# Mutating a nanobody against thioredoxin

Target, thioredoxin: MLLKTQSMPIEIVKIHSAEEFKQLKSDYSEKILIIDFWAVWCSPCMMFAPVFEKLQKELYKEFIFVKVNVDEVGAIAQEYRITGIPTTLFIKNDKVIHKVVGAVNEDHLRRVLEKLRSFT

Starting nanobody, numbered sequentially: QVQLQESGGGLVAAGGSLRLSCAASGNTSSLPLGGWYRQAPGKERELVASILGKALTDYADSVKGRFTISRDNAKNTVYLAMASLKPEDTAVYYCAAGSRKASFITGINEKSYDYWGQGTQVTVSS

Co-folded model of the target and the binder:
């Protein structure tokens, strides 16, 4: 029997610094972090946001949903070589295990998550 | 309605450095795409570097590691820092800016930009 010592975030985690992101990865290293890279000038990011929020509300007990504004914390976007937004990264054990480029619909994102569950 | 003014060009010896500036004036809101192009005599104009927002950048292979594009939103200015200059870098350099439609830095072409500067000459002597 494994005892959890850390509760899952109930809300989307908004990252405001590289240090906050490093801490989040450390705190939840064995969980899948789902990271939405976005910016205020990005119209497709605005269209994607409701999809991300809906899945977070349904799946927050299983996955950590994270948002990174690339203009606020450009160092994180540069570290992961983000070349377009929206981009969704999936990180486990401090490694990128999957990447989705562009605004995708709910069904697409659910299919990605199903595949990631089967490989864990 | 937006005007772009390049500065910082000139003559420099091979191995030297220059910093180009692209100052935007007028109605400059919602121009997240910035870029630098160059045209050498007898050649087509080619992309040098692109920037989307403050952090998303792309470079032509011929300048990677030598050139750096950056943005200062407070000054409405995009920069191109050029180091280790070669005679092959000799060209007229044009800055460009584009609107909110761009969300990917890869696949950007000349039609992605709404505004263009007049150009500044960079000459690299051997």
């Amino acid at each position: 029997m494994l005892l959890k010592t850390q509760s899952m975030p109930i809300e989307i985690v908004k990252i405001h610094s590289a240090e906050e992101f490093k801490q989040l990865k450390s705190d939840y290293s064995e969980k899948i972090l789902i990271i939405d890279f976005w910016a205020v000038w990005c119209s497709p990011c605005m269209m994607f946001a409701p999809v991300f929020e809906k899945l977070q509300k349904e799946l927050y007990k299983e996955f950590i949903f994270v948002k990174v504004n690339v203009d606020e914390v450009g160092a994180i976007a540069q570290e992961y070589r983000i070349t377009g937004i929206p981009t969704t990264l999936f990180i486990k054990n401090d490694k990128v295990i999957h990447k989705v480029v562009g605004a995708v619909n709910e069904d697409h994102l659910r299919r990605v998550l199903e595949k990631l569950r089967s490989f864990t | 309605q937006v005007q772009l003014q390049e500065s910082g060009g000139g003559l420099v010896a091979a191995g030297g450095s220059l910093r180009l500036s692209c100052a935007a004036s007028g109605n400059t809101s919602s121009l997240p795409l910035g870029g630098w192009y160059r045209q050498a005599p007898g050649k087509e104009r080619e992309l040098v570097a692109s920037i989307l927002g403050k952090a998303l950048t792309d470079y032509a292979d011929s300048v990677k590691g030598r050139f750096t594009i950056s943005r200062d939103n407070a000054k409405n200015t995009v920069y191109l820092a050029m180091a280790s200059l070669k005679p092959e870098d000799t060209a007229v350099y044009y800055c460009a800016a584009g609107s909110r439609k761009a969300s990917f830095i890869t696949g950007i072409n000349e039609k992605s930009y709404d505004y263009w500067g007049q150009g500044t000459q960079v000459t690299v002597s051997s």

All structures and binding effects described here came from computation rather than measurement.

## Design 1: Pro32Met + Ala55Leu + Phe104Tyr + Ile108Asp

These four mutations ranked higher than the starting nanobody and became the running best. In CDR1, Met32 lay against target Trp41, as proline had. In CDR2, the longer Leu55 reached target Asp71 and Glu72 as well as Gly74. In CDR3, Tyr104 added target Ile85 and Gly102 to phenylalanine's contacts with Gly84 and Val101, while Asp108 gave a previously idle position a hydrogen bond to target Thr83.

CDR3's backbone pairing also shifted: binder Ser103 now bonded to target Ala103, and binder Ile105 to target Ile85. Broader packing and the new pairing plausibly helped, but no single mutation could be credited.

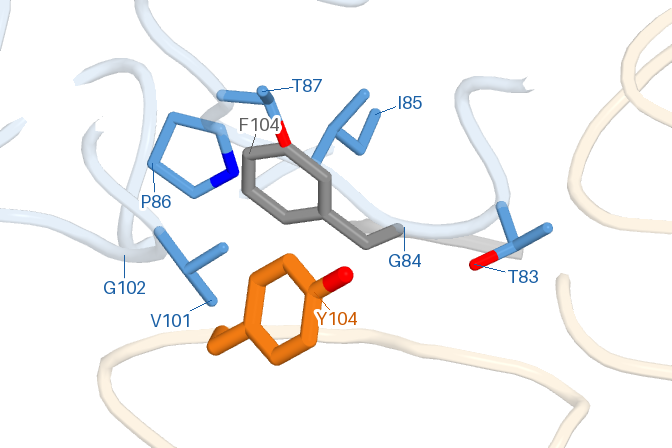
Phe104Tyr near target Gly84, Ile85, Val101 and Gly102, with the old binder laid onto the new pose (old side chain gray, new one orange, target residues blue). Here and below, any dashes link polar atoms that lie close in one sampled model; a bond that most other predictions lack is treated as absent in the text.

## Design 2: Gly53Glu + Ile105Arg + Thr106Tyr

This combination ranked far lower than the running best, with no reliable binding pose. Binder Gly53 had grazed target Trp41 and Asp71, binder Ile105 had rested on target Cys42 and Pro44, and binder Thr106 had hydrogen-bonded to the backbone of target Thr83. An acid beside Asp71, a charge on a nonpolar patch or a bulky ring at 106 could each have been responsible.

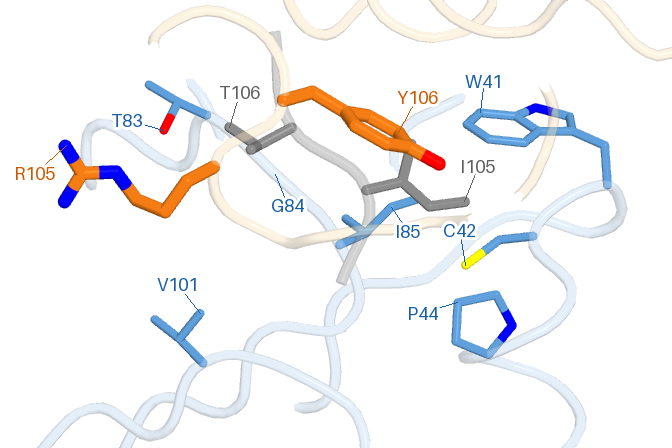
Ile105Arg + Thr106Tyr laid onto the earlier pose, near target Cys42, Pro44, Thr83 and Ile85.

## Design 3: Lys54Ile + Ala102Val + Thr106Ser + Asp108Glu

Together, these mutations were predicted to be severely damaging, and the nanobody could not be placed with confidence. In the running best, Lys54 contacted target Asp71, Ala102 skimmed target Pro44, and Thr106 and Asp108 both bonded to target Thr83. Removing a positive charge near Asp71 or crowding Pro44 may have contributed.

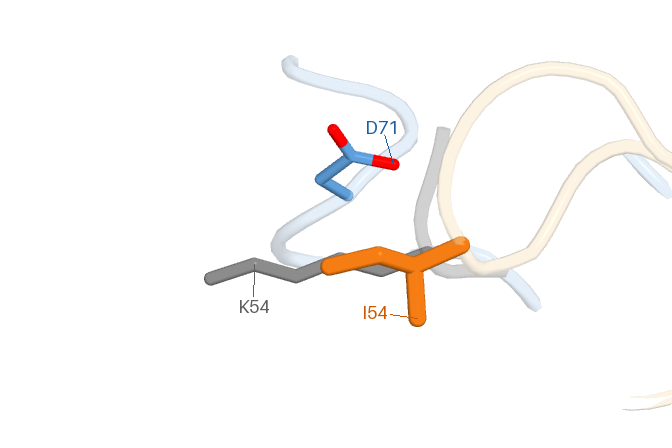
Lys54Ile beside target Asp71.

## Design 4: Tyr104Trp + Ile105Asn

The pair underperformed badly in silico, leaving no trustworthy complex. Binder Tyr104 had spanned target Gly84, Ile85, Val101 and Gly102, a site that may not accommodate tryptophan's larger ring. Asparagine at 105 could in principle keep the backbone bond to target Ile85, but would poorly replace isoleucine's nonpolar packing.

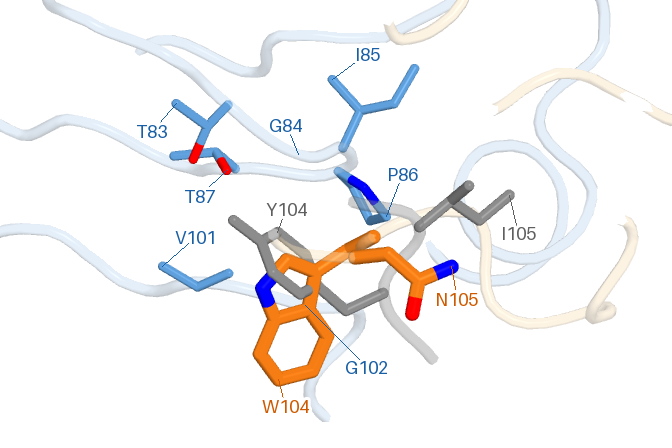
Tyr104Trp + Ile105Asn with target Thr83 through Thr87, Val101 and Gly102.

## Design 5: Met32His + Ile105Pro + Asp108Leu

By the score, this trio was far inferior to the running best. Binder His32 kept the contact with target Trp41, but Pro105 lost both the packing on target Cys42 and Pro44 and the backbone bond to Ile85. Binder Leu108 gave up the hydrogen bond to target Thr83. Proline has no amide hydrogen to donate and restricts the backbone, making it a likely culprit in a segment held by backbone pairing.

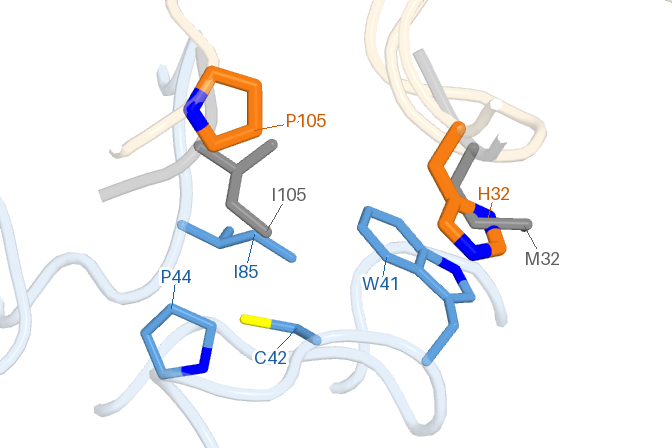
Ile105Pro + Met32His with target Trp41, Cys42, Pro44 and Ile85.

## Design 6: Leu52Ser + Ala102Tyr + Tyr104Val + Asp108His

These mutations ranked far lower and yielded no dependable pose. They shrank two packing residues, binder Leu52 on target Trp41 and binder Tyr104 around target Gly84 and Val101. They also put a large ring near target Pro44 and replaced the aspartate bonded to target Thr83, so there were several plausible causes.

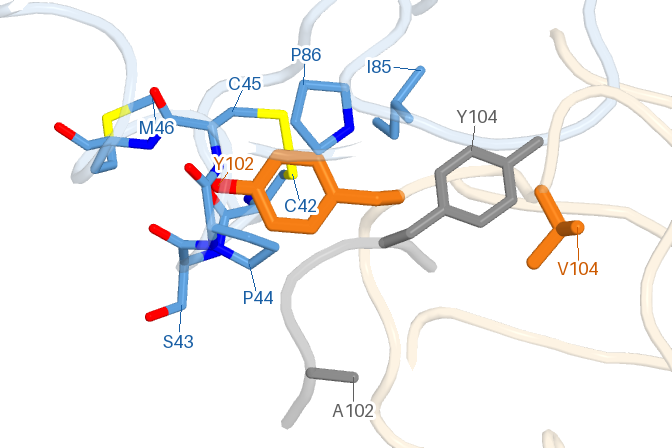
Tyr104Val + Ala102Tyr laid onto the earlier pose, near target Cys42 through Met46, Ile85 and Pro86.

## Design 7: Arg100Met

With Arg100Met alone, the nanobody was predicted to bind much more weakly, and its placement became uncertain. This CDR3 arginine had made no consistent contact with the target, so the contacts did not explain the drop. An effect on loop shape was one possibility.

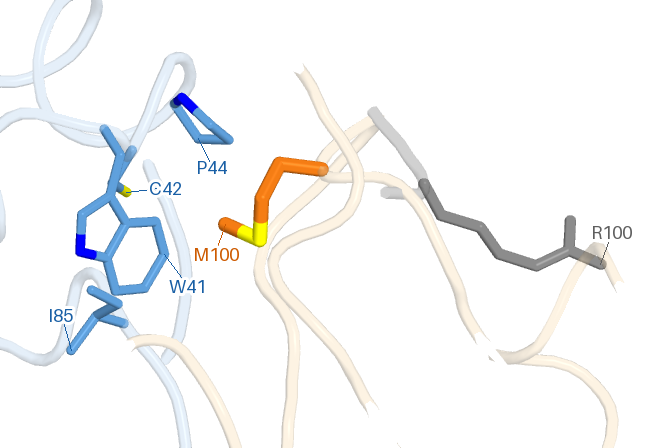
Arg100Met with target Trp41, Cys42, Pro44 and Ile85.

## Design 8: Asp58Glu + Ala102Leu + Tyr104Phe + Ile105Pro

The set was predicted to be highly damaging, and no convincing complex emerged. Proline again replaced the binder residue paired with target Ile85, and position 102 grew beside target Pro44. Both looked more disruptive than lengthening binder Asp58 against target Thr83 or removing the hydroxyl at 104, though their effects could not be separated.

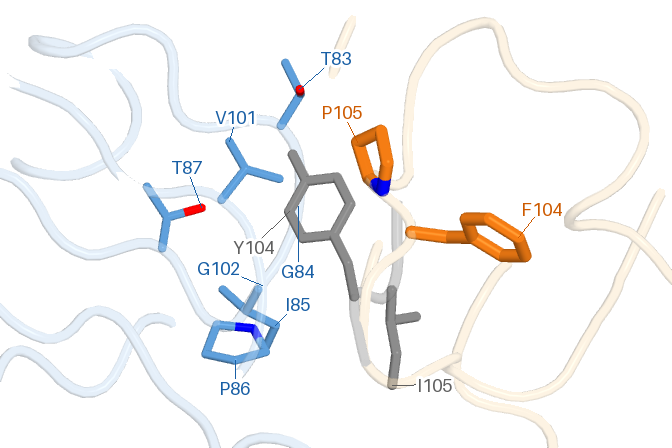
Tyr104Phe + Ile105Pro laid onto the earlier pose, near target Gly84, Ile85, Val101 and Gly102.

## Design 9: Met32Pro + Tyr104Phe

Restoring these two starting residues ranked lower than the running best. Binder Pro32 still met target Trp41, but Phe104 only brushed target Thr83 and Gly84. Binder Ser103 lost its backbone bond to target Ala103, binder Asp58 left target Thr83, and binder Leu56 traded target Ile82 for Val70. Tyrosine's hydroxyl may therefore help seat CDR3, although position 32 changed too.

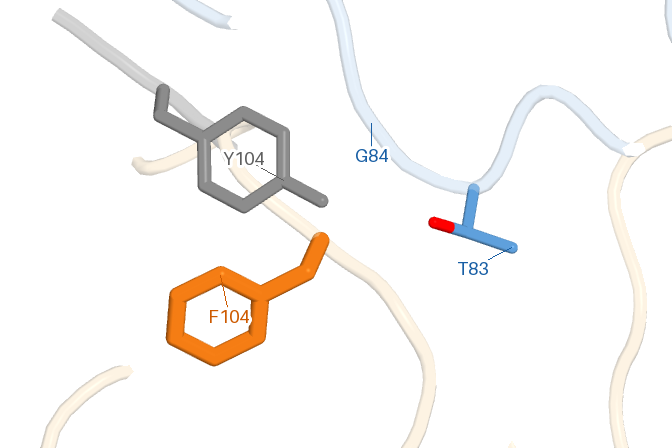
Tyr104Phe near target Thr83 and Gly84, with the old binder laid onto the new pose.

## Design 10: Ala102Val + Tyr104Leu + Thr106His

This CDR3 combination underperformed by a wide margin in silico and had no credible pose. Leucine lacks the flat ring that had lain across target Gly84 and Val101, while valine and histidine added bulk near target Pro44 and Thr83, respectively. Lost packing, crowding or both could have unseated the loop.

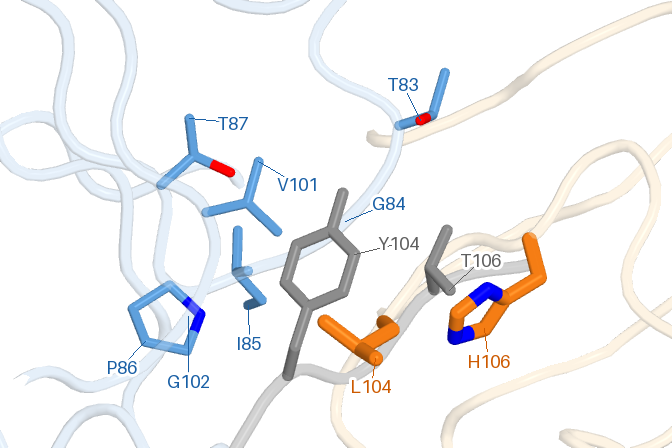
Tyr104Leu + Thr106His laid onto the earlier pose, near target Thr83, Gly84, Ile85 and Val101.

## Design 11: Lys54Ser

Lys54Ser was predicted to bind more weakly. Serine preserved this CDR2 position's backbone hydrogen bond to target Asp71 but lost the packing against it. Since nothing else was mutated, lysine's side chain appeared to matter, probably through its length and its positive charge near the acid.

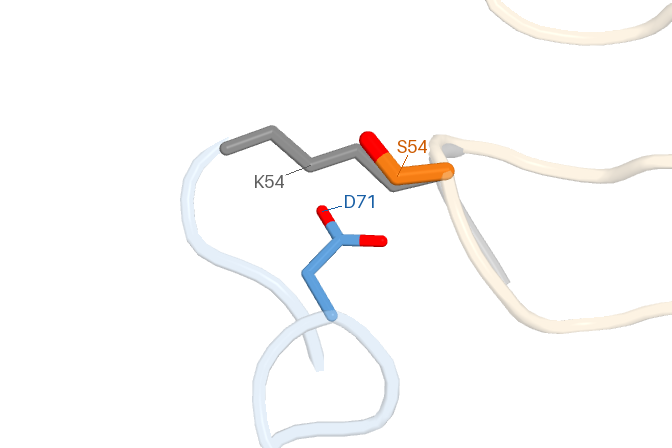
Lys54Ser beside target Asp71.

## Design 12: Ala102Met + Thr106Gln

The two mutations were far inferior by the score, with no reliable pose to inspect. Both lengthened small binder side chains, one at the edge of target Pro44 and one bonded to the backbone of target Thr83. Glutamine can still form hydrogen bonds, so limited room seemed a reasonable explanation.

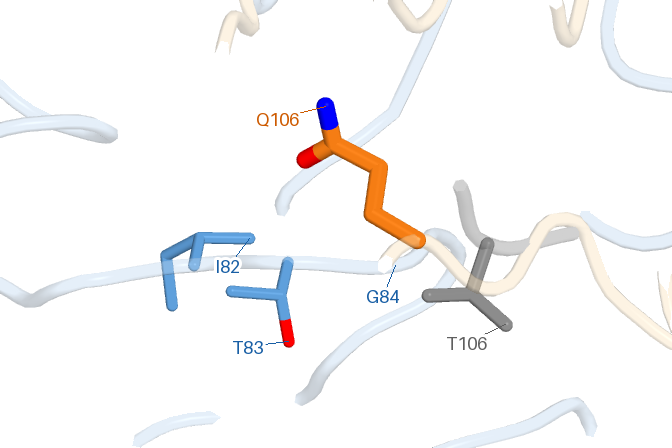
Thr106Gln with target Ile82, Thr83 and Gly84.

## Design 13: Met32His

On its own, Met32His outperformed the running best in silico and was carried forward. Histidine lay against target Trp41 as methionine had, and its ring may suit the indole better. Elsewhere, binder Thr57 gained a hydrogen bond to target Gln78, while binder Asp108 lost its bond to target Thr83. This result suggested that design 5 had suffered from Ile105Pro, Asp108Leu or both.

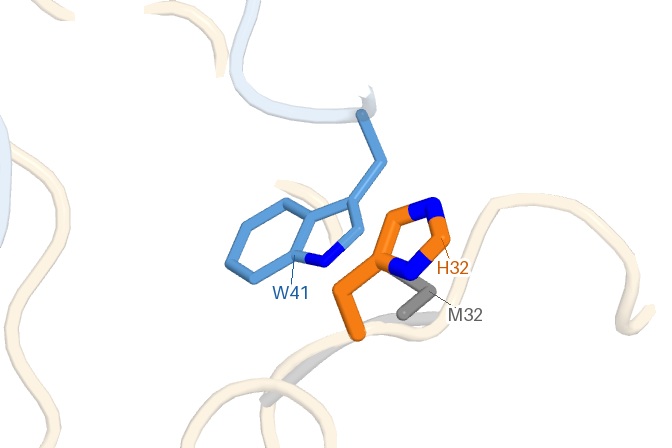
Met32His beside target Trp41.

## Design 14: Arg100Met + Ala102Gly + Thr106Ser

These three mutations were predicted to be advantageous and joined the running best. Unlike arginine, binder Met100 settled onto target Cys42 and Pro44, which binder Ile105 vacated. Binder Gly102 stayed at the fringe of Pro44, and Ser106 kept the bond to target Thr83's backbone while also bonding to its side chain. Binder Leu52, Leu55 and Tyr104 picked up target Gly84, Val73 and Pro86, respectively.

Arg100Met alone had ranked far lower, so context mattered. Smaller residues at 102 and 106 may have let CDR3 adopt a shape that brought methionine onto the nonpolar patch.

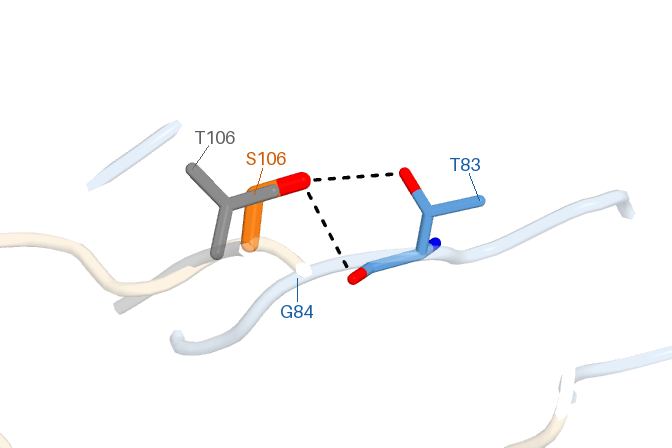
Thr106Ser with target Thr83 and Gly84.

## Design 15: Gly53Arg

Gly53Arg ranked far below the running best, and its binding mode could not be established. This CDR2 glycine had sat just within reach of target Trp41 and Asp71. Arginine might seem a good partner for the acid, but glutamate here had also accompanied a large drop. Space or backbone geometry probably mattered more than charge.

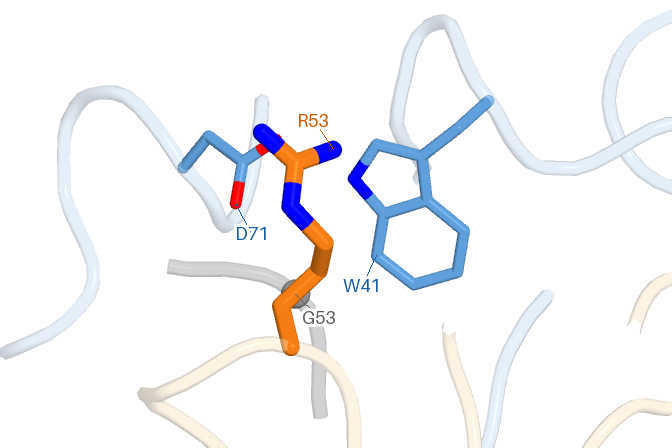
Gly53Arg with target Trp41 and Asp71.

## Design 16: Leu31Ile + Asp58Asn

With this pair, the nanobody was predicted to bind more tightly, and both mutations were kept. Position 31 in CDR1 had no lasting target contact before or after, and binder Asn58 touched target Thr83 as aspartate had. The contacts left the gain unexplained, though removing a charge at the interface or adjusting CDR1 could have helped.

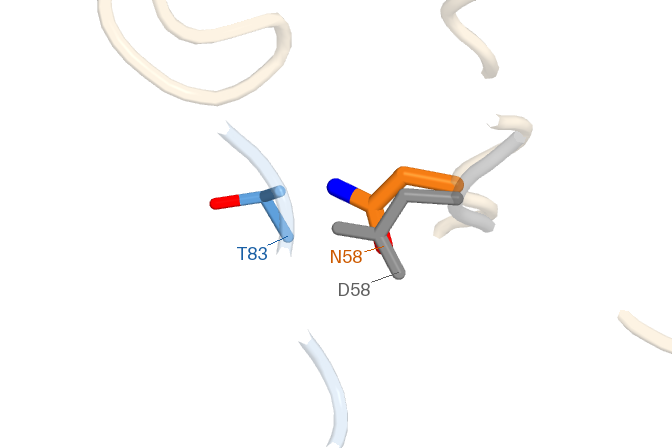
Asp58Asn beside target Thr83.

## Design 17: Leu52Phe + Ser106Ala

These mutations were predicted to be strongly damaging. Binder Phe52 added target Thr83 to leucine's contacts with Trp41 and Gly84, but Ala106, lacking a hydroxyl, lost the hydrogen bonds to Thr83. Binder Leu55, Tyr104 and Ile105 lost target Val73, Pro86 and Trp41, respectively, while binder Leu56 gained target Ala77. The new packing apparently could not offset the losses, and the larger ring may itself have displaced its neighbors.

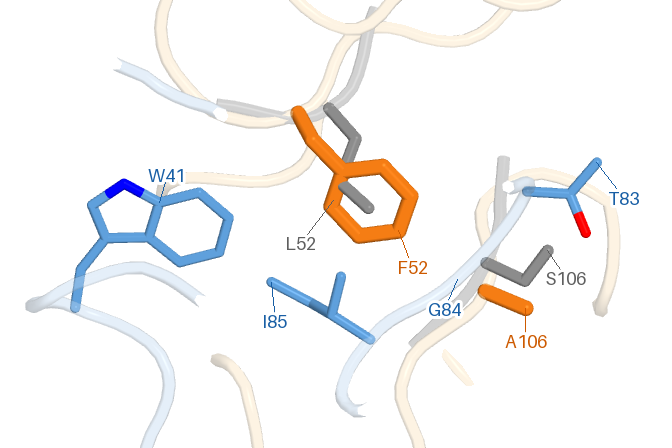
Leu52Phe + Ser106Ala with target Trp41, Thr83, Gly84 and Ile85.

## Design 18: Thr57Ile + Met100Pro + Ser103Val + Asp108Asn

This set was predicted to be tolerated, ranking about level with the running best, and was not carried forward. Binder Ile57 lost the bond to target Gln78, and Asn108 touched target Thr83 without aspartate's hydrogen bond, which had returned in the running best. Binder Pro100 kept target Trp41 and Cys42 but exchanged Pro44 for a backbone bond to Ser43. Binder Val103 retained the backbone pairing with target Ala103 and added packing there. Binder Leu52 and Leu55 shed some contacts, and gains and losses seemed to cancel.

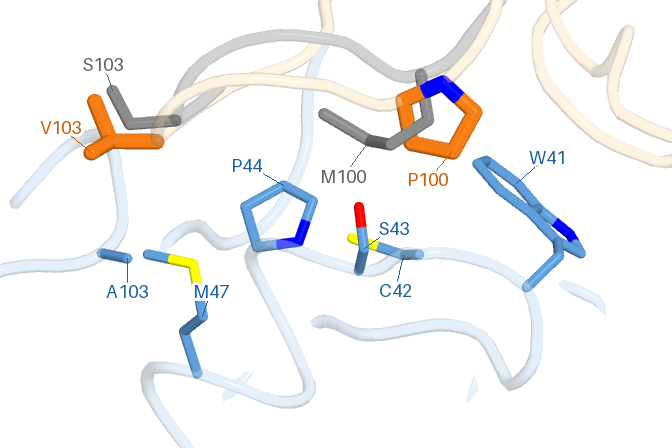
Met100Pro + Ser103Val with target Trp41 through Pro44, Met47 and Ala103.

## The final design and what the predictions favor

Design 16 was the overall best and ranked far higher than the start, with a confidently predicted interface. It carried Leu31Ile + Pro32His + Ala55Leu + Asp58Asn + Arg100Met + Ala102Gly + Phe104Tyr + Thr106Ser + Ile108Asp.

Final sequence: QVQLQESGGGLVAAGGSLRLSCAASGNTSSIHLGGWYRQAPGKERELVASILGKLLTNYADSVKGRFTISRDNAKNTVYLAMASLKPEDTAVYYCAAGSMKGSYISGDNEKSYDYWGQGTQVTVSS

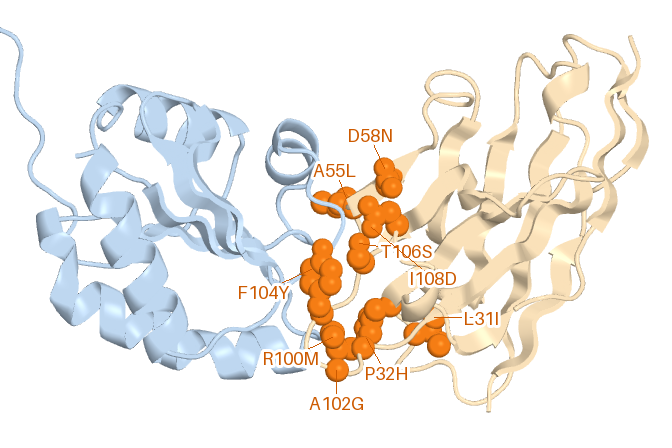
The final complex, with the target pale blue, the binder pale orange and side chains that differ from the start as orange spheres.

The predictions favored a CDR3 whose backbone paired with the target's, joining binder positions 103, 105 and 107 to target Ala103, Ile85 and Thr83. Around that pairing, they favored tyrosine at 104 across target Gly84 to Pro86, Val101 and Gly102, nonpolar isoleucine at 105, and a small hydroxyl residue at 106 for target Thr83, flanked by polar residues at 58 and 108.

Target Trp41 was best covered by binder His32 and Leu52, with Met100 extending onto target Cys42 and Pro44 when binder Gly102 and Ser106 accompanied it. Along target Val70 to Gly74, the preferred CDR2 offered lysine at 54 for Asp71 and leucines at 55 and 56.

The clearest things to avoid, each shown by a single mutation, were arginine at 53, serine at 54, and methionine at 100 without its accompanying changes. Proline at 105, residues larger than alanine at 102, replacements for Tyr104, and bulky or hydroxyl-free residues at 106 also appeared only in lower-ranking designs, but always alongside other mutations, so those warnings were less certain.